The site on this GCN5-related N-acetyltransferase from Bacillota posed a problem of mixed chemistry. Its strands and a neighbouring helix exposed hydrophobic side chains among acidic and basic ones, so a binder had to cover greasy surface while accommodating the charges beside it. All structures and outcomes here came from computational prediction, and real binding may differ.

The target sequence was: MNKGLGAPHFFTNRLYIRPIEWKDIDDFFNVCSQREVTQYLTFNPHEYLSDTHRVIENMMRAYSMGQSVNFAIVLKSTNHLIGSASLTFNYVNRSAEVGYLLDAKYWNQGYMSEAIQALIEVAFNYYRVEFLYAKHIVENIASQKIIEKMHFKKIRVQEQSYIKNQHIYSIVEYILPKDVYFMNKK

The starting binder, a nanobody numbered sequentially rather than by an antibody scheme, was: QVKLQQSGGGLVQPGGSLRLSCAASESITTGYVMGWYRQAPGNQRELVATINSKGYTAYADSVKGRFTISRDNAKNTVYLQMNNLEPGDTAVYYCNLYAMVRRGSTKDYWGQGTQVTVSS

Here is the predicted structure of the unmutated complex.
Amino acid sequence: MNKGLGAPHFFTNRLYIRPIEWKDIDDFFNVCSQREVTQYLTFNPHEYLSDTHRVIENMMRAYSMGQSVNFAIVLKSTNHLIGSASLTFNYVNRSAEVGYLLDAKYWNQGYMSEAIQALIEVAFNYYRVEFLYAKHIVENIASQKIIEKMHFKKIRVQEQSYIKNQHIYSIVEYILPKDVYFMNKK
Amino acid sequence: QVKLQQSGGGLVQPGGSLRLSCAASESITTGYVMGWYRQAPGNQRELVATINSKGYTAYADSVKGRFTISRDNAKNTVYLQMNNLEPGDTAVYYCNLYAMVRRGSTKDYWGQGTQVTVSS
């Protein structure tokens, strides 16, 4: 978890996962403009390409500061970005928080699970964190299923802690210890 | 099946200290973490501190700097030293062991719980 570790490129059966780039802006906008994609995330659907430009600019800045890394999830067969995944680092705890989103067109086909499993491996093996965190709004059952499938353990429910568009939501937080991850690999 | 036996707890004034212990019934040779959770009335159980096999720790923000988790591998025991206790620390504290018991299968083991009460 040191400044200057870089951001690796890696592959799964169907996906090419690499640092997000400016060339991704149109594909990323198409994903982030979908209401169903943003429904349980901390932002509303992007309306203009400039919304997406600002997000990518912030991602580049956070990377340069060593705070986070943001990956494009690229479908090999089309060479288009279909989603993104992130690690936000906490150097004091030797940990990172996982974030992700996926074009609704590709839901329920195992793509997000495929991407997140690879991201977890990179977090533990490349970035050398000892713990991963994940969280979701209680109502986000799809995210819950992915997180539990990856053997994250619930650690807290923050009741009525998040307000979006005048709705009050509860947040569930999870931890994945490196030790448990390695046992699953055997 | 692993069994977790807790000890410690009780009533203490604000600013006081307590030490909790949790002994596992078997030597633990699989990939696992141990830790402490707590549950106050009306709340869901939450992580307080966890320690992995290498000795790395993670703490809830609310207890950082006041609580210290440690382990004694020879005794299969984890400890929670709780210093500068506040009324908000009042809860039932549970020892936890979270492990992959076989490929693709995880299990939680829980101690019986012990009450910690911080009151003037």
């Amino acid at each position: 978890m040191n400044k200057g570790l870089g951001a690796p490129h890696f592959f799964t059966n169907r996906l090419y996962i690499r640092p997000i780039e400016w060339k991704d802006i149109d594909d990323f906008f198409n994903v982030c403009s979908q209401r169903e994609v943003t429904q349980y995330l901390t932002f509303n659907p992007h309306e203009y390409l400039s919304d997406t430009h600002r997000v990518i600019e912030n991602m580049m800045r956070a990377y340069s500061m060593g705070q986070s890394v943001n990956f494009a999830i690229v479908l090999k067969s089309t060479n288009h970005l279909i989603g993104s995944a992130s690690l936000t680092f906490n150097y004091v705890n030797r940990s990172a928080e996982v974030g992700y989103l996926l074009d609704a067109k590709y839901w329920n086909q195992g793509y997000m699970s495929e991407a997140i499993q690879a991201l977890i491996e990179v977090a533990f093996n490349y970035y050398r964190v000892e713990f991963l965190y994940a969280k979701h709004i209680v109502e986000n059952i799809a995210s819950q299923k992915i997180i539990e499938k990856m053997h994250f353990k619930k650690i807290r429910v923050q009741e009525q802690s998040y307000i979006k568009n005048q709705h009050i939501y509860s947040i569930v937080e999870y931890i994945l210890p490196k030790d448990v991850y390695f046992m699953n690999k055997k | 099946q692993v069994k977790l036996q807790q000890s410690g707890g009780g009533l203490v004034q604000p600013g006081g200290s307590l030490r909790l212990s949790c002994a596992a019934s078997e030597s633990i040779t699989t990939g696992y973490v141990m830790g402490w959770y707590r549950q106050a009335p009306g709340n869901q159980r939450e992580l307080v501190a966890t320690i992995n096999s290498k000795g790395y720790t993670a703490y809830a923000d609310s207890v950082k700097g006041r609580f210290t988790i440690s382990r004694d591998n020879a005794k299969n025991t984890v400890y929670l030293q709780m210093n500068n206790l506040e009324p908000g620390d009042t809860a039932v504290y549970y020892c936890n062991l979270y492990a992959m018991v076989r490929r693709g299968s995880t299990k939680d083991y829980w101690g019986q719980g012990t009450q910690v009460t911080v009151s003037s």

Step 1 mutated asparagine 52 to glutamine in the binder's CDR2. The asparagine had hydrogen-bonded to target Glu130 and rested against Phe131. The predicted binding call was a loss. The longer amide reached the backbone of target Glu130, Lys178 and Asp179, but the binder's framework residues Tyr37 and Gln44 lost contacts, which may have outweighed the new bonds. The starting sequence remained the working design.

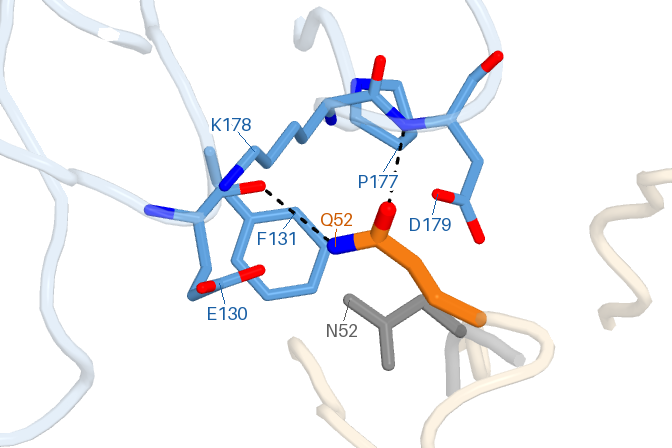
Asparagine 52 (gray) to glutamine (orange), with target Glu130, Phe131, Lys178 and Asp179 in blue. The close-ups each come from a single predicted structure, whose polar contacts are dashed; some don't hold up in repeat predictions, and the text doesn't count them.

Step 2 combined asparagine 52 to glutamine with alanine 58 to tryptophan, also in CDR2. Both old residues had touched target Phe131. With the pair, the binder was expected to bind more tightly, and it became the working design. The pose shifted, Gln52 made the same backbone bonds, and Trp58 spread over target Phe131, Ile155 and Ile175. Since glutamine alone had fared worse, the gain probably came from the indole covering this hydrophobic patch.

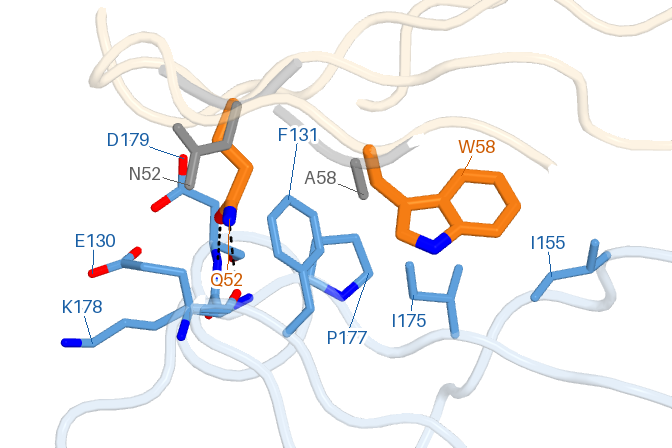
Asparagine 52 to glutamine and alanine 58 to tryptophan, with target Phe131, Ile155, Ile175 and Asp179.

Step 3 changed tyrosine 56 to phenylalanine and tryptophan 58 to threonine. The CDR2 tyrosine had lain against target Arg94, Glu130 and Phe131, and the tryptophan on the hydrophobic patch. Against the working design, predicted binding was far weaker. No reliable complex emerged. Losing the indole was a plausible cause, though this step could not separate the mutations.

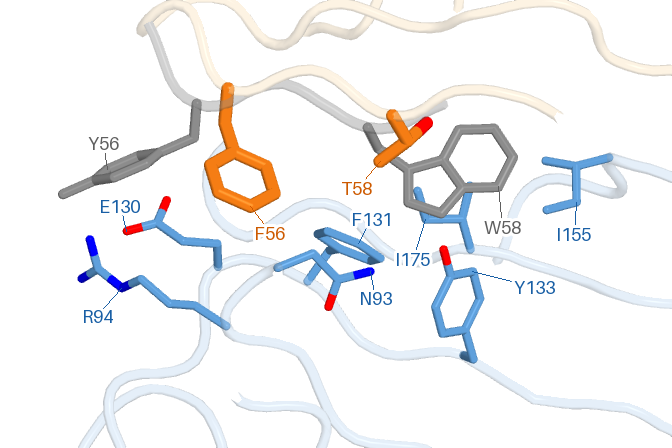
Tyrosine 56 to phenylalanine and tryptophan 58 to threonine, with target Arg94, Phe131, Ile155 and Ile175.

Step 4 mutated tyrosine 56 to glutamate, replacing the ring beside target Arg94, Glu130 and Phe131. The thing to know about this mutation was that it greatly weakened the modelled interaction. The binder could not be placed with confidence, perhaps because target Glu130 repelled the new carboxylate.

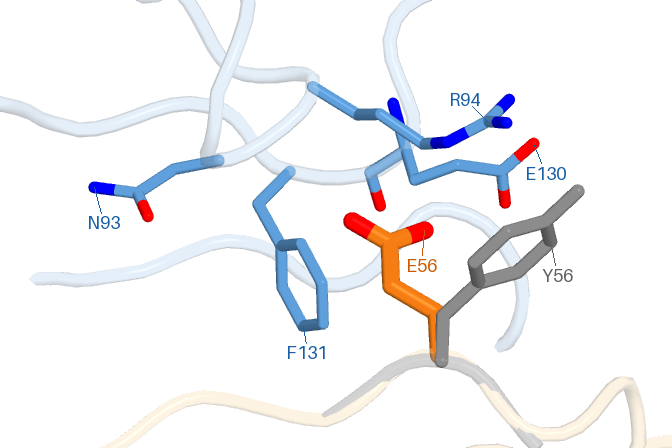
Tyrosine 56 to glutamate, overlaid on the earlier pose beside target Arg94, Glu130 and Phe131.

Step 5 changed glutamine 52 to aspartate. The glutamine had bonded to the backbone of target Glu130, Lys178 and Asp179. In terms of predicted binding, this was a large setback, and the pose became uncertain. Aspartate is shorter and cannot donate hydrogen bonds as an amide does, and its charge probably sat poorly between the target's acids.

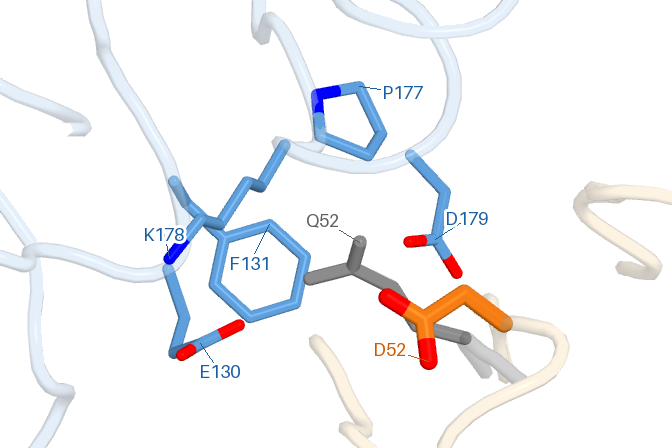
Glutamine 52 to aspartate, overlaid on the earlier pose beside target Glu130, Lys178 and Asp179.

Step 6 mutated tyrosine 98 to arginine in CDR3. The tyrosine had touched target Lys153, Val180 and Met183 and hydrogen-bonded to Asn184. The computed binding call was a heavy loss, with no dependable pose. Arginine likely gave up the ring's fit while bringing positive charge close to target Lys153.

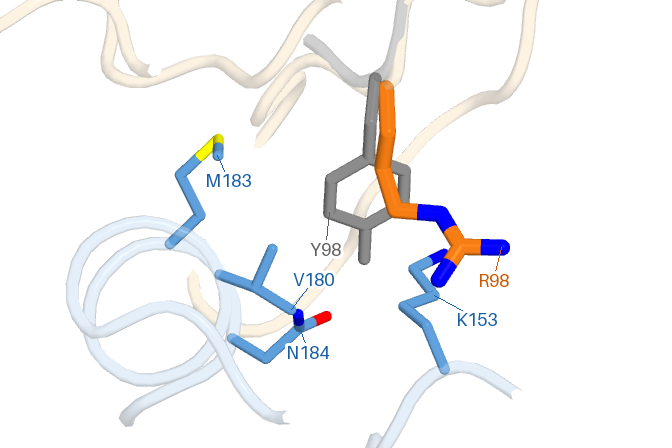
Tyrosine 98 to arginine, overlaid on the earlier pose beside target Lys153, Val180, Met183 and Asn184.

Step 7 changed threonine 50 to serine in CDR2, where the threonine had only grazed target Phe131. With serine, the binder was expected to bind much less tightly. The faint contact persisted and Trp58 gained a hydrogen bond to target Tyr133, but binder Tyr56 came away from target Arg94 and Phe131. The threonine's methyl group may have braced its neighbours, although the contacts hardly explained so large a loss.

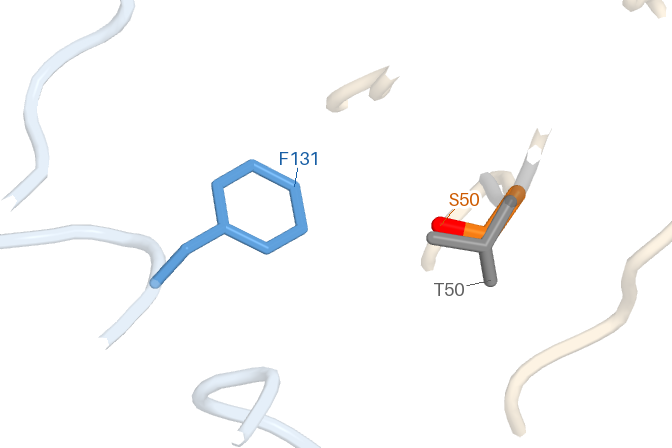
Threonine 50 to serine, beside target Phe131.

Step 8 mutated serine 53 to aspartate. This CDR2 serine had hydrogen-bonded to target Asp179 through both backbone and hydroxyl. Compared with the working design, modelled binding was far weaker. No trustworthy arrangement was found, probably because a hydrogen-bond donor had become an acid facing another acid.

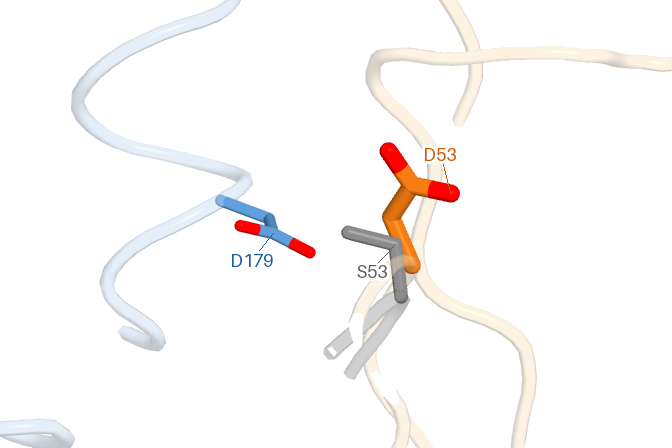
Serine 53 to aspartate, beside target Asp179.

Step 9 changed tyrosine 32 to lysine in CDR1. The tyrosine had merely brushed target Asp179 and Met183. The main point was that the mutation strengthened the predicted interaction, so it joined the working design. Lysine touched the same residues just as lightly, while binder Gln52 gained contact with target Lys178. Longer-range attraction to target Asp179 may have helped, but no salt bridge appeared.

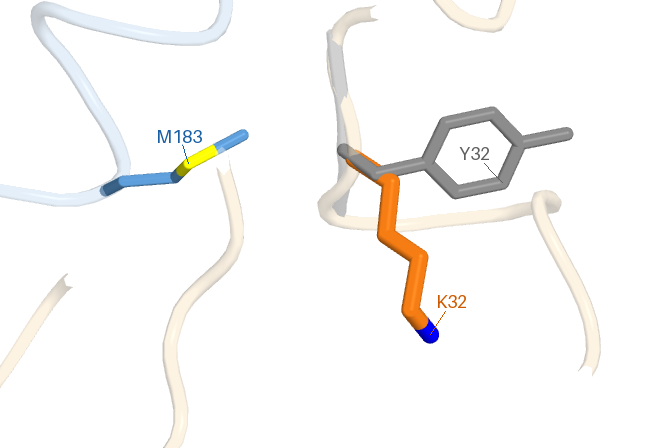
Tyrosine 32 to lysine, near target Met183.

Step 10 mutated valine 33 to threonine in CDR1. The valine had nestled against Asp179, Val180 and Met183 on the target's helix. In terms of expected binding, this was a move backward. Threonine touched target Pro177 instead, and binder Thr50 settled against target Phe131. A hydroxyl in place of a methyl presumably suited the largely nonpolar helix face less well.

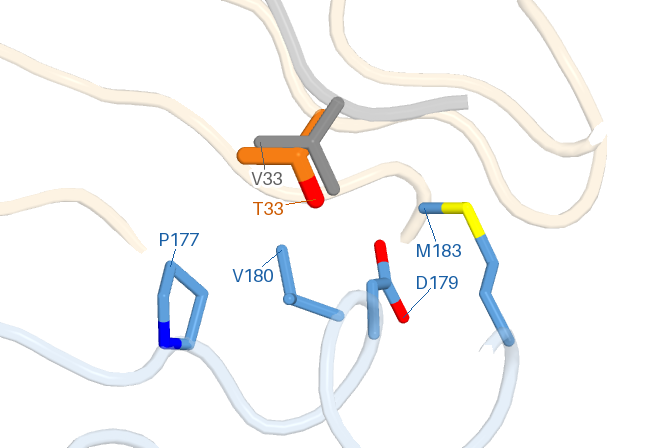
Valine 33 to threonine, with target Pro177, Asp179, Val180 and Met183.

Step 11 repeated tyrosine 98 to arginine, now with Lys32 in the binder. The tyrosine had still contacted target Lys153, Val180, Met183 and Asn184. The predicted call on binding was again a large loss. The pose was once more unresolved, consistent with the same mismatch of shape and charge.

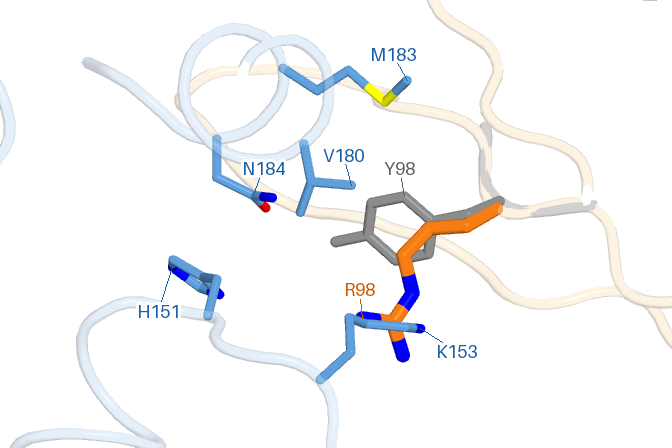
Tyrosine 98 to arginine, overlaid on the earlier pose near target His151, Lys153, Val180 and Asn184.

Step 12 changed serine 53 to lysine, at the position whose backbone and hydroxyl had bonded to target Asp179. With lysine, the binder was expected to bind far less tightly. Only the backbone bond survived, and no salt bridge formed. With either charge faring badly here, a small, well-placed hydroxyl seemed to be what mattered.

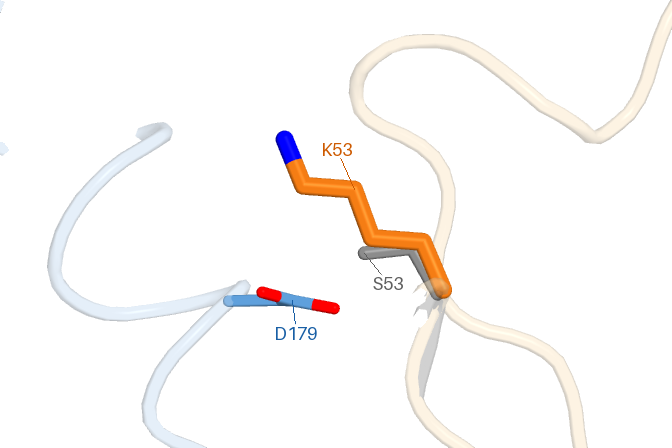
Serine 53 to lysine, beside target Asp179.

Step 13 mutated tyrosine 56 to lysine. The ring had leaned on target Arg94, Glu130 and Phe131. Relative to the working design, predicted binding was stronger, and the mutation was carried forward. Lysine stayed against target Glu130 and Phe131 but left Arg94, and binder Gln52 lost some contacts, including its bond to the backbone of target Glu130. Charge complementarity with that glutamate could explain the gain and the opposite result in step 4, though no salt bridge was modelled.

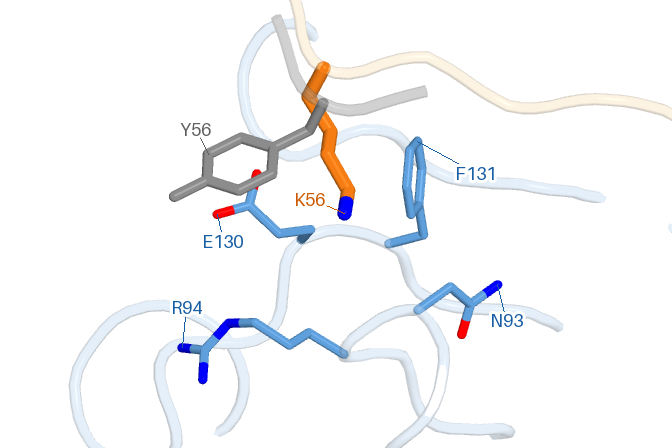
Tyrosine 56 to lysine, with target Arg94, Glu130 and Phe131.

Step 14 changed tyrosine 98 to tryptophan. The tyrosine had spanned target Lys153, Val180 and Met183 and bonded to Asn184. The thing to note was that this sharply weakened the computed interaction. Tryptophan touched target His151, Phe152, Lys153, Pro177 and Val180, but left Met183, and neither it nor binder Thr106 bonded to target Asn184. Broader contact apparently could not replace those polar links to the helix.

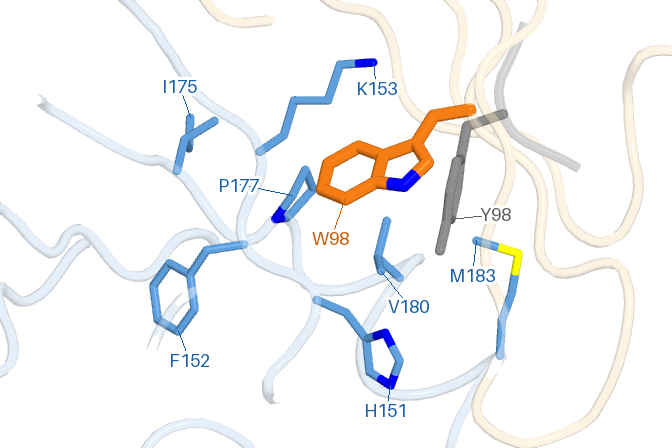
Tyrosine 98 to tryptophan, with target His151, Phe152, Lys153, Pro177 and Val180.

Step 15 mutated glycine 31 to isoleucine in CDR1. The glycine had scarcely reached target Met183. For predicted binding, this was a setback from the working design. Isoleucine found no lasting partner, and binder Lys32 took over from Val33 against target Met183. The branched residue may have disturbed a loop shape that glycine allowed.

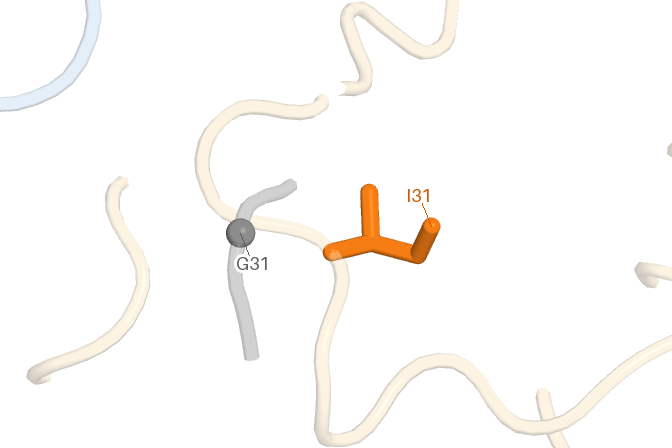
Glycine 31 to isoleucine, with the old binder overlaid on the new pose and no target residue near enough to draw.

Step 16 changed lysine 56 to phenylalanine. The lysine had lain along target Glu130 and Phe131. The modelled binding call was a large loss. The ring touched both and regained target Arg94, but binder Trp58 lost its packing and hydrogen bond with target Tyr133. That disruption and the removal of positive charge near target Glu130 were both plausible causes.

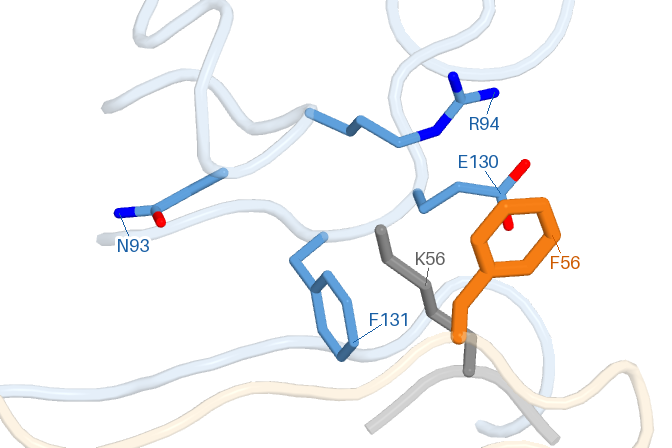
Lysine 56 to phenylalanine, with target Arg94, Glu130 and Phe131.

Step 17 mutated tryptophan 58 to methionine. The indole had covered target Phe131, Tyr133, Ile155 and Ile175 and hydrogen-bonded to Tyr133. With methionine, the binder was expected to hold much less tightly. It reached the aromatic residues but lost the isoleucines and the hydrogen bond, while binder Val33 and Tyr98 lost helix contacts. Hydrophobicity alone seemed insufficient without the indole's breadth and polar NH.

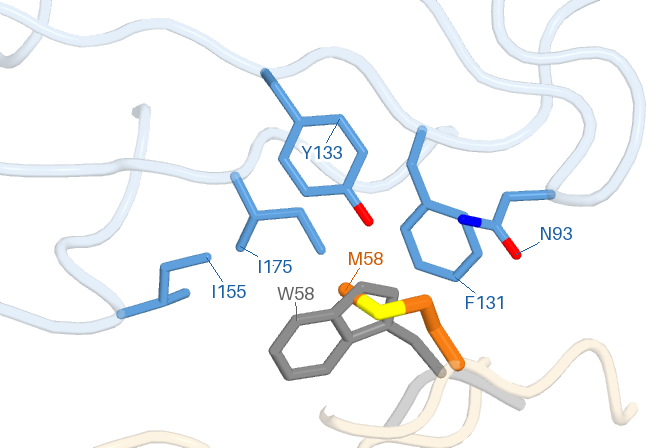
Tryptophan 58 to methionine, with target Phe131, Tyr133, Ile155 and Ile175.

Step 18 changed aspartate 108 to tyrosine in CDR3. The aspartate had formed a salt bridge with target Lys153. Set against the working design, predicted binding was far weaker. The new ring lay against that lysine, and binder Tyr98 no longer did. Packing was probably a poor substitute for the charge pair.

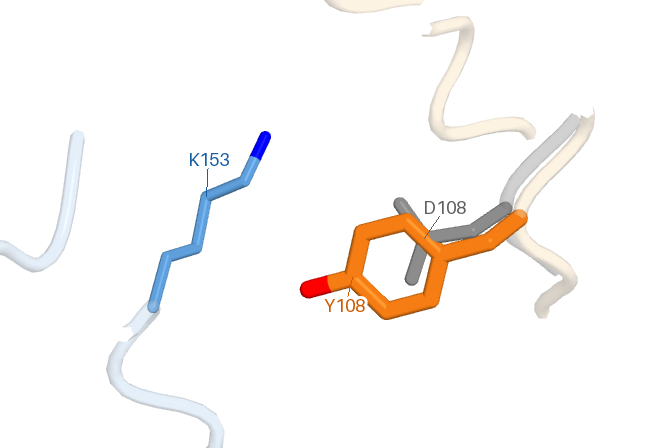
Aspartate 108 to tyrosine, beside target Lys153.

The best design overall was the one from step 13, carrying tyrosine 32 to lysine, asparagine 52 to glutamine, tyrosine 56 to lysine and alanine 58 to tryptophan. It was predicted to bind far better than the start, with a confidently modelled interface.

Its sequence was: QVKLQQSGGGLVQPGGSLRLSCAASESITTGKVMGWYRQAPGNQRELVATIQSKGKTWYADSVKGRFTISRDNAKNTVYLQMNNLEPGDTAVYYCNLYAMVRRGSTKDYWGQGTQVTVSS

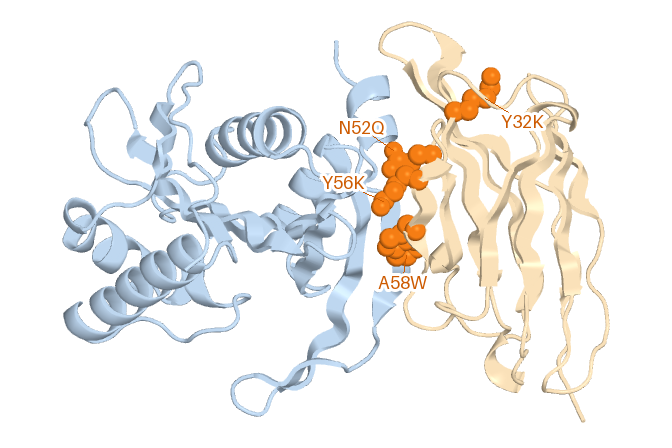
The final complex, with the target pale blue, the binder pale orange and the mutated side chains as orange spheres.

The predictions favored an interface built on two binder aromatics: Trp58 across the hydrophobic patch on the target's strands, and Tyr98 against its helix and bonded to its Asn184. Nonpolar Val33, Met100 and the side chain of Thr106 in the binder added helix contact, while framework Leu47 paired backbone to backbone with target Ile155. Around these, the predictions favored serine at 53 for target Asp179, an acid at 108 for target Lys153, and lysines at 32 and 56 near target Asp179 and Glu130. Binder position 52 suited a neutral amide, although glutamine was kept only alongside Trp58 and showed no benefit alone.

The predictions argued against acids at binder positions 52, 53 and 56, lysine at 53, phenylalanine at 56, smaller residues at 58, arginine or tryptophan at 98, and tyrosine at 108. They also favored leaving the binder's Gly31, Val33 and Thr50 in place, since even small or lightly touching residues appeared to support the fit.